A helical minibinder against the THUMP domain of slr0064

The starting design was a helical minibinder of 70 residues, lying with its third and fourth helices against the THUMP domain of slr0064, a putative RNA methyltransferase from Synechocystis sp. Every structure here, and every gain, loss or lack of change, was computed rather than measured.

The target sequence was: LLYRINLWSRLIYRVLMPMATVKAFNAQDLYRSIKKIDWDEYFSPEQTLQINCTGKNPQLNHSHFTALQVKNAIVDQQRDRYQRRSSVDLEQPDIVINAHIHQNHCQLSLDS

The starting binder was: NLIRELRRIGRKFAKSGSEEDFEAAVRFFKRNRKMLDKLRRAVVSIILEMDDMSHAKRFYRAYEAVKRAQ

Here is the predicted structure of the unmutated complex.
Amino acid sequence: LLYRINLWSRLIYRVLMPMATVKAFNAQDLYRSIKKIDWDEYFSPEQTLQINCTGKNPQLNHSHFTALQVKNAIVDQQRDRYQRRSSVDLEQPDIVINAHIHQNHCQLSLDS
Amino acid sequence: NLIRELRRIGRKFAKSGSEEDFEAAVRFFKRNRKMLDKLRRAVVSIILEMDDMSHAKRFYRAYEAVKRAQ
Repeated sequence: LLYRINLWSRLIYRVLMPMATVKAFNAQDLYRSIKKIDWDEYFSPEQTLQINCTGKNPQLNHSHFTALQVKNAIVDQQRDRYQRRSSVDLEQPDIVINAHIHQNHCQLSLDS
Repeated sequence: NLIRELRRIGRKFAKSGSEEDFEAAVRFFKRNRKMLDKLRRAVVSIILEMDDMSHAKRFYRAYEAVKRAQ
């Protein structure tokens, strides 16, 4: 369900919320898979974003470029809908997304 | 301030993609070679903000290449 169930707003513990596991054979596949998710269900273009990427496969072998691909799929969806996008903030992001690459899949979770 | 200058250079290259702005980035990395380890988070933040994948890859690869050259 939701982080918002936790009413301890000043004492909230970090919780990973699994979102999806998608196919991610390569960068193009990852982009398409991520862009199919309706990101409006999770946050808005006014909120800042951080993507943490872990793991690799032969075609997704550099975590920073994998994170960039995930970010671009998300913000391209926002731009298509709103002509604006979330900015990246590695210091105090509003939303943190973890992307874990294992074999030909990407496990996505929301980190709070 | 070194981080401010890096961000200015990065944003300019991100927008233009030009050879002139790329060369400015390379010169910055070479001038500040001793500090490049400390600038890593700023470089990552800059590339993750870029819309153009090829600009981001080129910028990051230049950073890595200069860092590894000694």

On the binder's third helix, V44 rested against target H64 and L90, S45 against L90, and L48 among A67, L68 and V88. Polar contacts flanked this patch. At one end, binder R40 hydrogen-bonded to target H64, while binder R41 reached the backbone of L90 and formed a salt bridge with E91. At the other, binder E49 paired with target R85 and hydrogen-bonded to the V88 backbone, and D51, in the following loop, paired with target R79 and R85.

From the fourth helix, M53 lay on target L68 and Q69. Binder K57, Y60 and R61 gathered around target F65, with Y60 also meeting target H62 and H64.

The first design carried V44H/Y60W and was a poorer predicted binder than the start. Histidine at 44 still met target H64 and L90, but it put a polar ring against a leucine. Tryptophan at 60 kept target H64 and F65 and lost H62. Either change could have been responsible, and neither was kept.

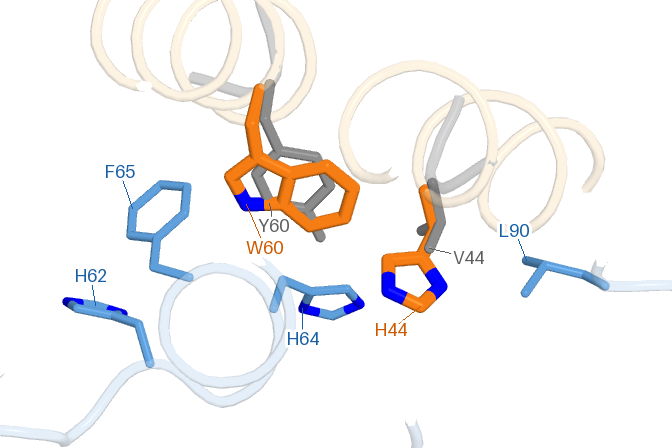
V44H and Y60W beside target H62, H64, F65 and L90, with old side chains in gray, new ones in orange and target residues in blue. The close-ups each come from a single predicted structure, whose polar contacts are dashed; some don't hold up in repeat predictions, and the text doesn't count them.

With R40H/M53A, predicted binding was improved. Binder H40 lay against target H64 in place of the arginine's hydrogen bond. Alanine at 53 gave up methionine's packing on target L68 and Q69 and only grazed L68 and N72. Meanwhile, binder A56 settled onto target L68, and binder R41 onto L90. The helices may have seated more closely, though neither edit could be credited alone. Both were carried forward in the best design so far.

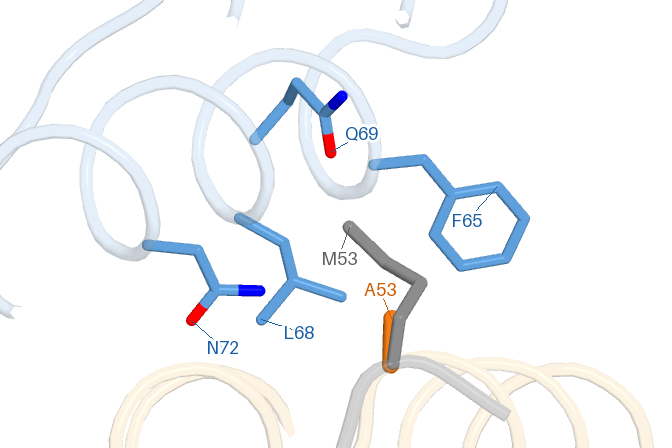
M53A beside target F65, L68, Q69 and N72.

Next came R33L/K38R, which left predicted binding essentially unchanged. Both positions lay early in the third helix and had no lasting contact with the target before or after. Binder R41 lost its packing on target L90 at no evident cost. The edits were not kept.

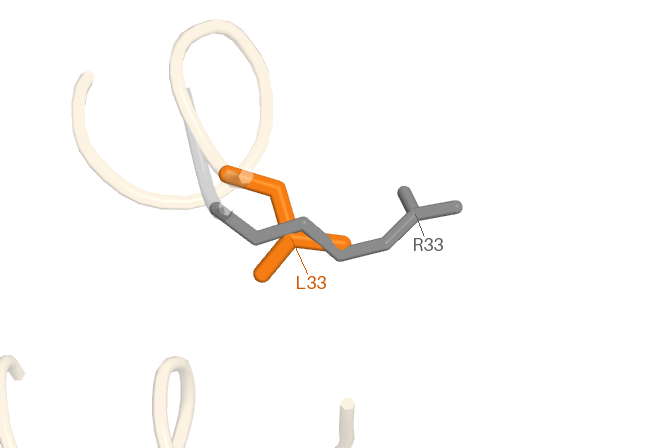
R33L, with no target residue near enough to be drawn.

The design with F28I/I47M/A53F was a better predicted binder. On the third helix, I47 had only brushed target H64 and L68, whereas the longer, flexible methionine packed against both. Phenylalanine at 53 restored the contact with target L68 and Q69 that methionine had once made. Position 28, in the second helix, stayed out of the interface. Fuller nonpolar coverage around target L68 was a plausible explanation, although no edit was tested alone. All three joined R40H/M53A's histidine in the best design so far, with phenylalanine now at 53.

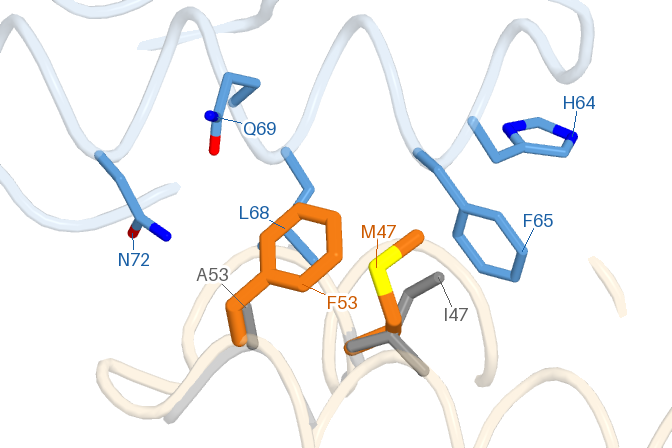
A53F and I47M beside target H64, F65, L68, Q69 and N72.

V44L/L48I/E49K greatly reduced predicted binding. Leucine at 44 kept target H64 but lost L90, and isoleucine at 48 exchanged target V88 for L90. Binder E49 had held a salt bridge to target R85 and hydrogen bonds to S87 and the V88 backbone; lysine merely leaned on V88. A lysine side chain cannot accept those hydrogen bonds and brings positive charge toward an arginine, so it was a likely contributor, alongside the altered packing. The edits were dropped.

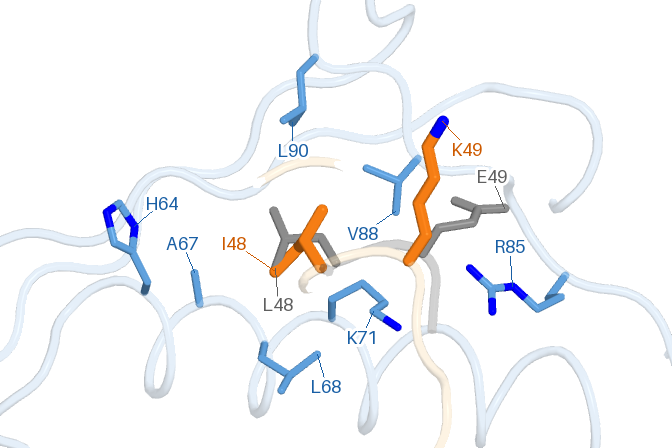
L48I and E49K beside target A67, L68, K71, R85, V88 and L90.

After R7K/D37R/D52S, predicted binding was about the same. These residues sat in the first helix, the third helix and the loop after it, and none engaged the target in either form. Even the charge reversal at 37 was tolerated, but the best design so far stood.

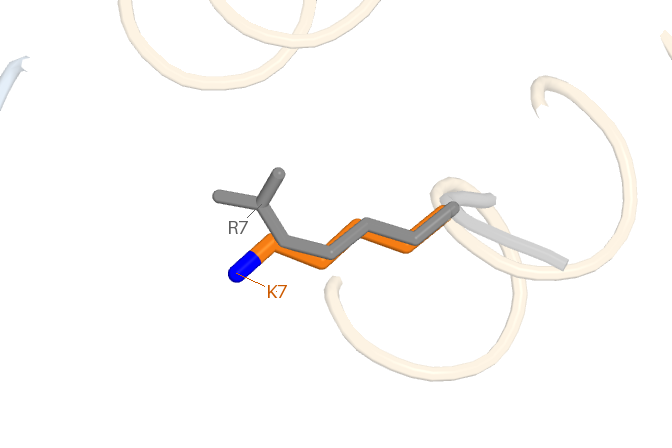
R7K, with no target residue in drawing range.

K34G/D52S made no appreciable difference to predicted binding. Neither position held on to the target, before or after. Binder E49 gained some packing against target V88, without a discernible benefit, and the pair was set aside.

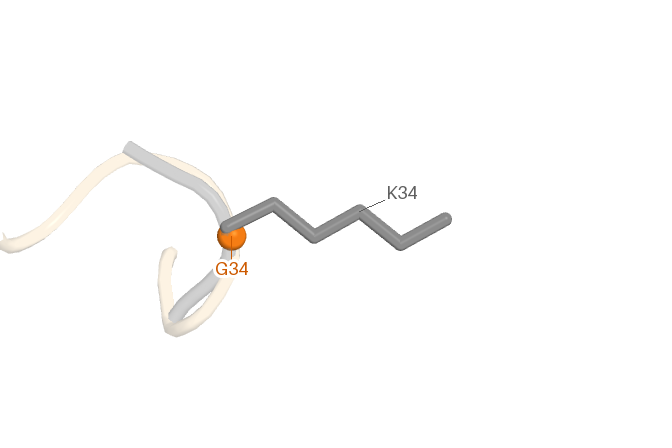
K34G, with no target residue close enough to show.

D51I/F53S/Y60V gave a far poorer predicted binder and was discarded. The edits removed the carboxylate that had paired with target R79 and R85, the ring on target L68 and Q69, and the tyrosine that had spanned target H62, H64 and F65. The variant could not be placed reliably on the target, so its new contacts were unknown. Losing charge pairing and aromatic packing together was probably too much, but their shares could not be separated.

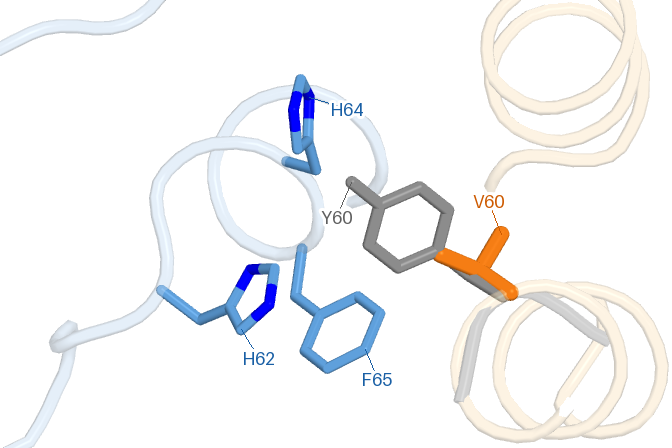
Y60V laid onto the earlier design's pose, beside target H62, H64 and F65.

With L2A/E20K, predicted binding held roughly steady. Positions 2 and 20, in the first and second helices, made no stable contact with the target with either side chain. Neither edit was retained.

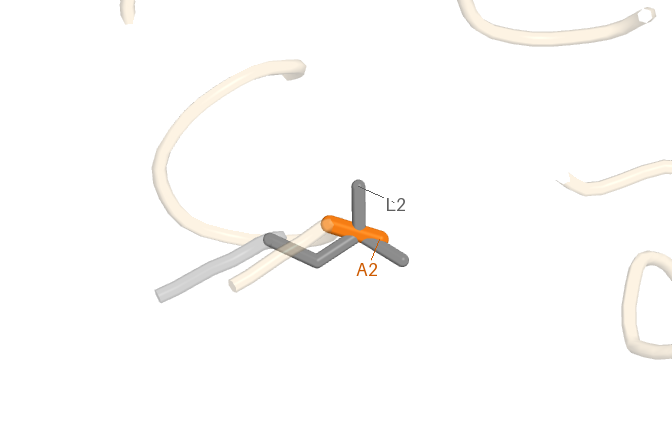
L2A, with no target residue near enough to be drawn.

R41Y/L48M/E49M sharply reduced predicted binding. Tyrosine at 41 packed against target L90 and E91 and hydrogen-bonded to their backbones, but the salt bridge to E91 was gone. Methionine at 48 kept target A67 and L68, left V88, and packed against the target's I51 and K71. Methionine at 49 only skimmed target K71, R85 and V88, losing the glutamate's polar network. Binder M47 also gained target F65. The added packing apparently could not replace the lost charge pairs, and the edits were rejected.

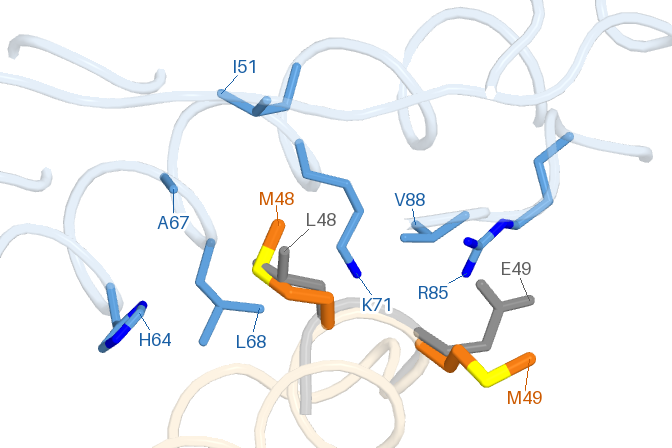
L48M and E49M beside target I51, A67, L68, K71, R85 and V88.

K38R/H55R left predicted binding much as it was. Although these positions belonged to the two helices facing the target, neither the old residues nor the arginines made a lasting contact with it. The best design so far stayed in place.

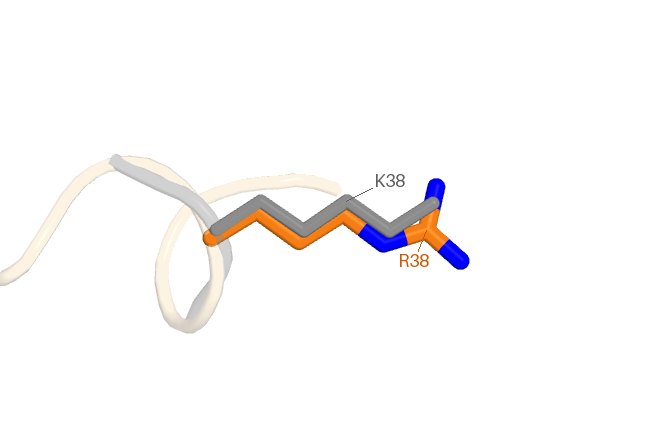
K38R, with no target residue in drawing range.

For L2A/K15E, predicted binding was effectively unchanged. Both edits fell in the first helix, out of contact with the target before and after, and neither was carried forward.

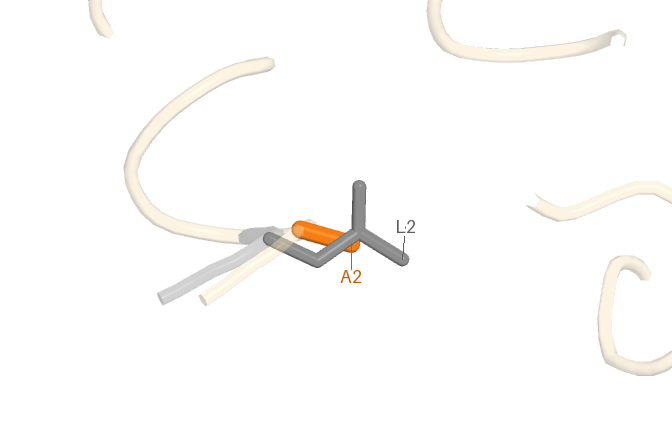
L2A in close-up, with no target residue near enough to appear.

L2A/D52S was neither a better nor a poorer predicted binder, and it was not kept. Again, neither position engaged the target. Binder D52 sat right beside the salt-bridging D51 but had no steady partner of its own, which may be why its charge was dispensable.

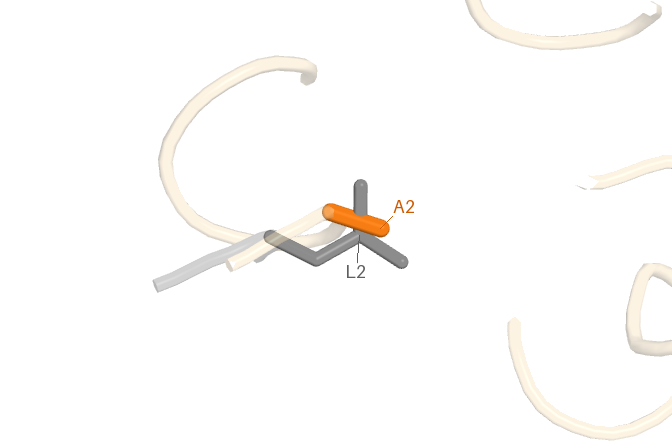
L2A, with no target residue close enough to show.

A14G/H55R produced about the same predicted binding. Glycine can loosen a helix, but no penalty showed here, and positions 14 and 55 remained without steady target contacts. These edits were also left behind.

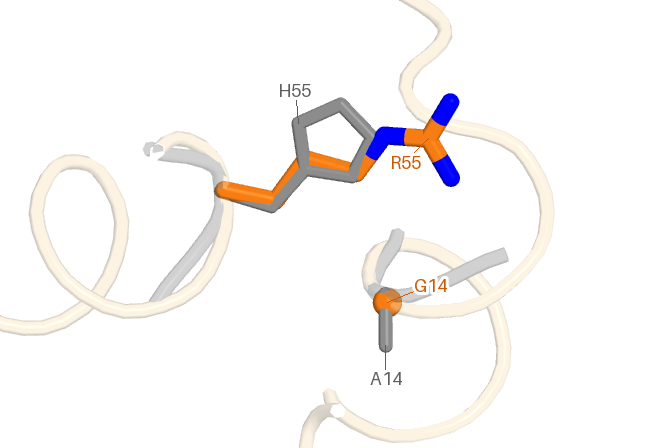
A14G and H55R, with no target residue near enough to be drawn.

The design with V44Y/S45Q/M50W was a much poorer predicted binder. Tyrosine at 44 still met target H64 and L90. Glutamine at 45 kept target L90 and added a hydrogen bond to the V88 backbone, and loop residue 50 kept its backbone hydrogen bond to target K71. The contacts did not explain the loss. Crowding was one possibility, since every side chain had grown. None of the edits was kept.

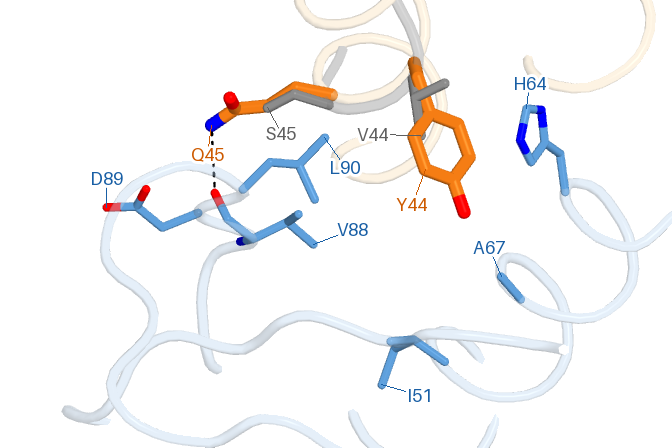
V44Y and S45Q beside target I51, H64, A67, V88, D89 and L90.

With H40W/E49H/D51H, predicted binding was greatly reduced. In the best design so far, binder H40 only grazed target H64, but E49 and D51 supplied the salt bridges to target R85 and, from D51, to R79. No dependable arrangement of the complex emerged for the variant. Histidine is mostly uncharged at neutral pH, so the loss of both acids was a likely cause, though the bulky tryptophan could have contributed. The design was dropped.

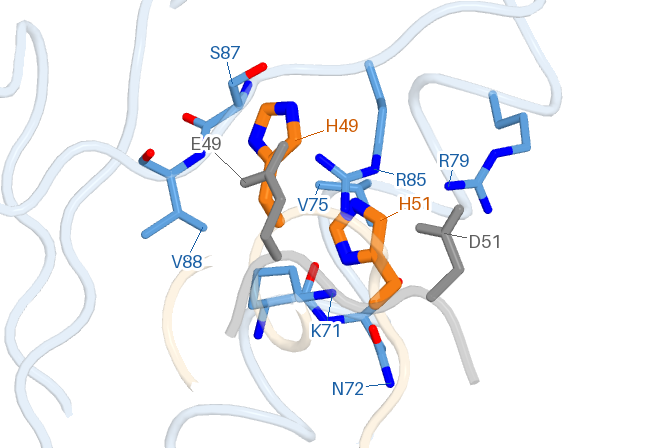
E49H and D51H laid onto the earlier design's pose, beside target K71, R79, R85, S87 and V88.

V44I/F53A/E64V left predicted binding about level and was not adopted. Isoleucine, branched and nonpolar like valine, preserved the contacts with target H64 and L90. Alanine at 53 again only brushed target L68 and N72, and valine at binder position 64, in the fourth helix, lost the glutamate's hydrogen bond to target H62. Binder K57 gained packing on target L68, while binder R41 lost its packing on L90. This suggested that F53 was not essential, although the accompanying changes might have masked a cost.

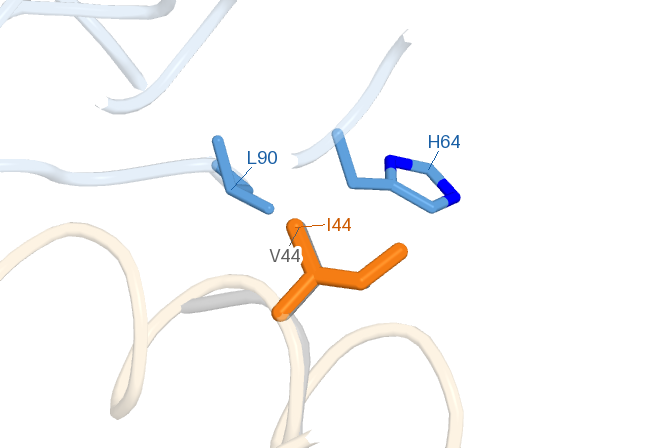
V44I beside target H64 and L90.

L2A/S54E brought no real change in predicted binding. Neither position 2 nor position 54, in the fourth helix, had a steady target contact before or after, and the edits were not kept.

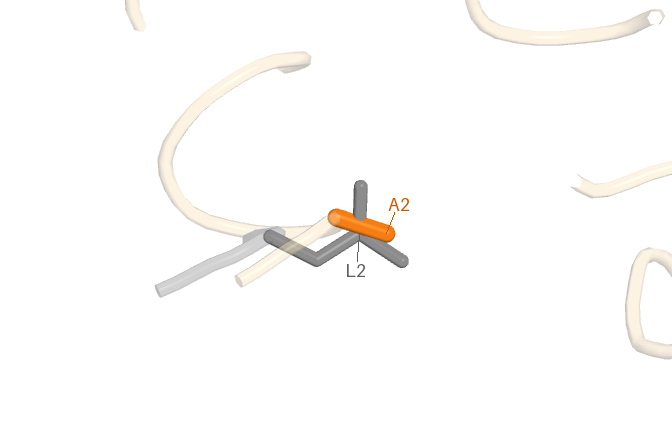
L2A, with no target residue in drawing range.

The best design overall therefore carried F28I/R40H/I47M/M53F relative to the start. It was a far better predicted binder than the starting design, and its interface was modelled with confidence.

Its sequence was: NLIRELRRIGRKFAKSGSEEDFEAAVRIFKRNRKMLDKLHRAVVSIMLEMDDFSHAKRFYRAYEAVKRAQ

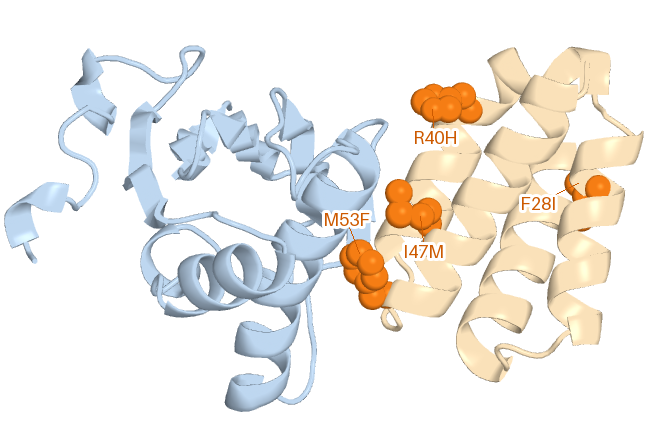
The whole final complex, with the target in pale blue, the binder in pale orange and the side chains that differ from the start as orange spheres.

What the predictions favored against this target was a nonpolar center bordered by complementary charges. At the borders, that meant acidic binder residues at 49 and 51 facing the target's R79 and R85 patch, with E49 also bonding to target S87 and V88, and an arginine at 41 facing target E91. In the center, it meant valine or isoleucine at 44, a small serine at 45, methionine at 47 and leucine at 48, together covering target H64, A67, L68, V88 and L90. Tyrosine at 60 suited the surface formed by target H62, H64 and F65. Histidine at 40 accompanied a gain, and position 53 accommodated either alanine or phenylalanine.

The predictions disfavored designs that removed the acids at 49 or 51, put rings at 44, reshaped L48 or replaced Y60, although each of those edits came with others and their separate costs remained uncertain. Designs edited only at positions out of contact with the target offered no predicted gain.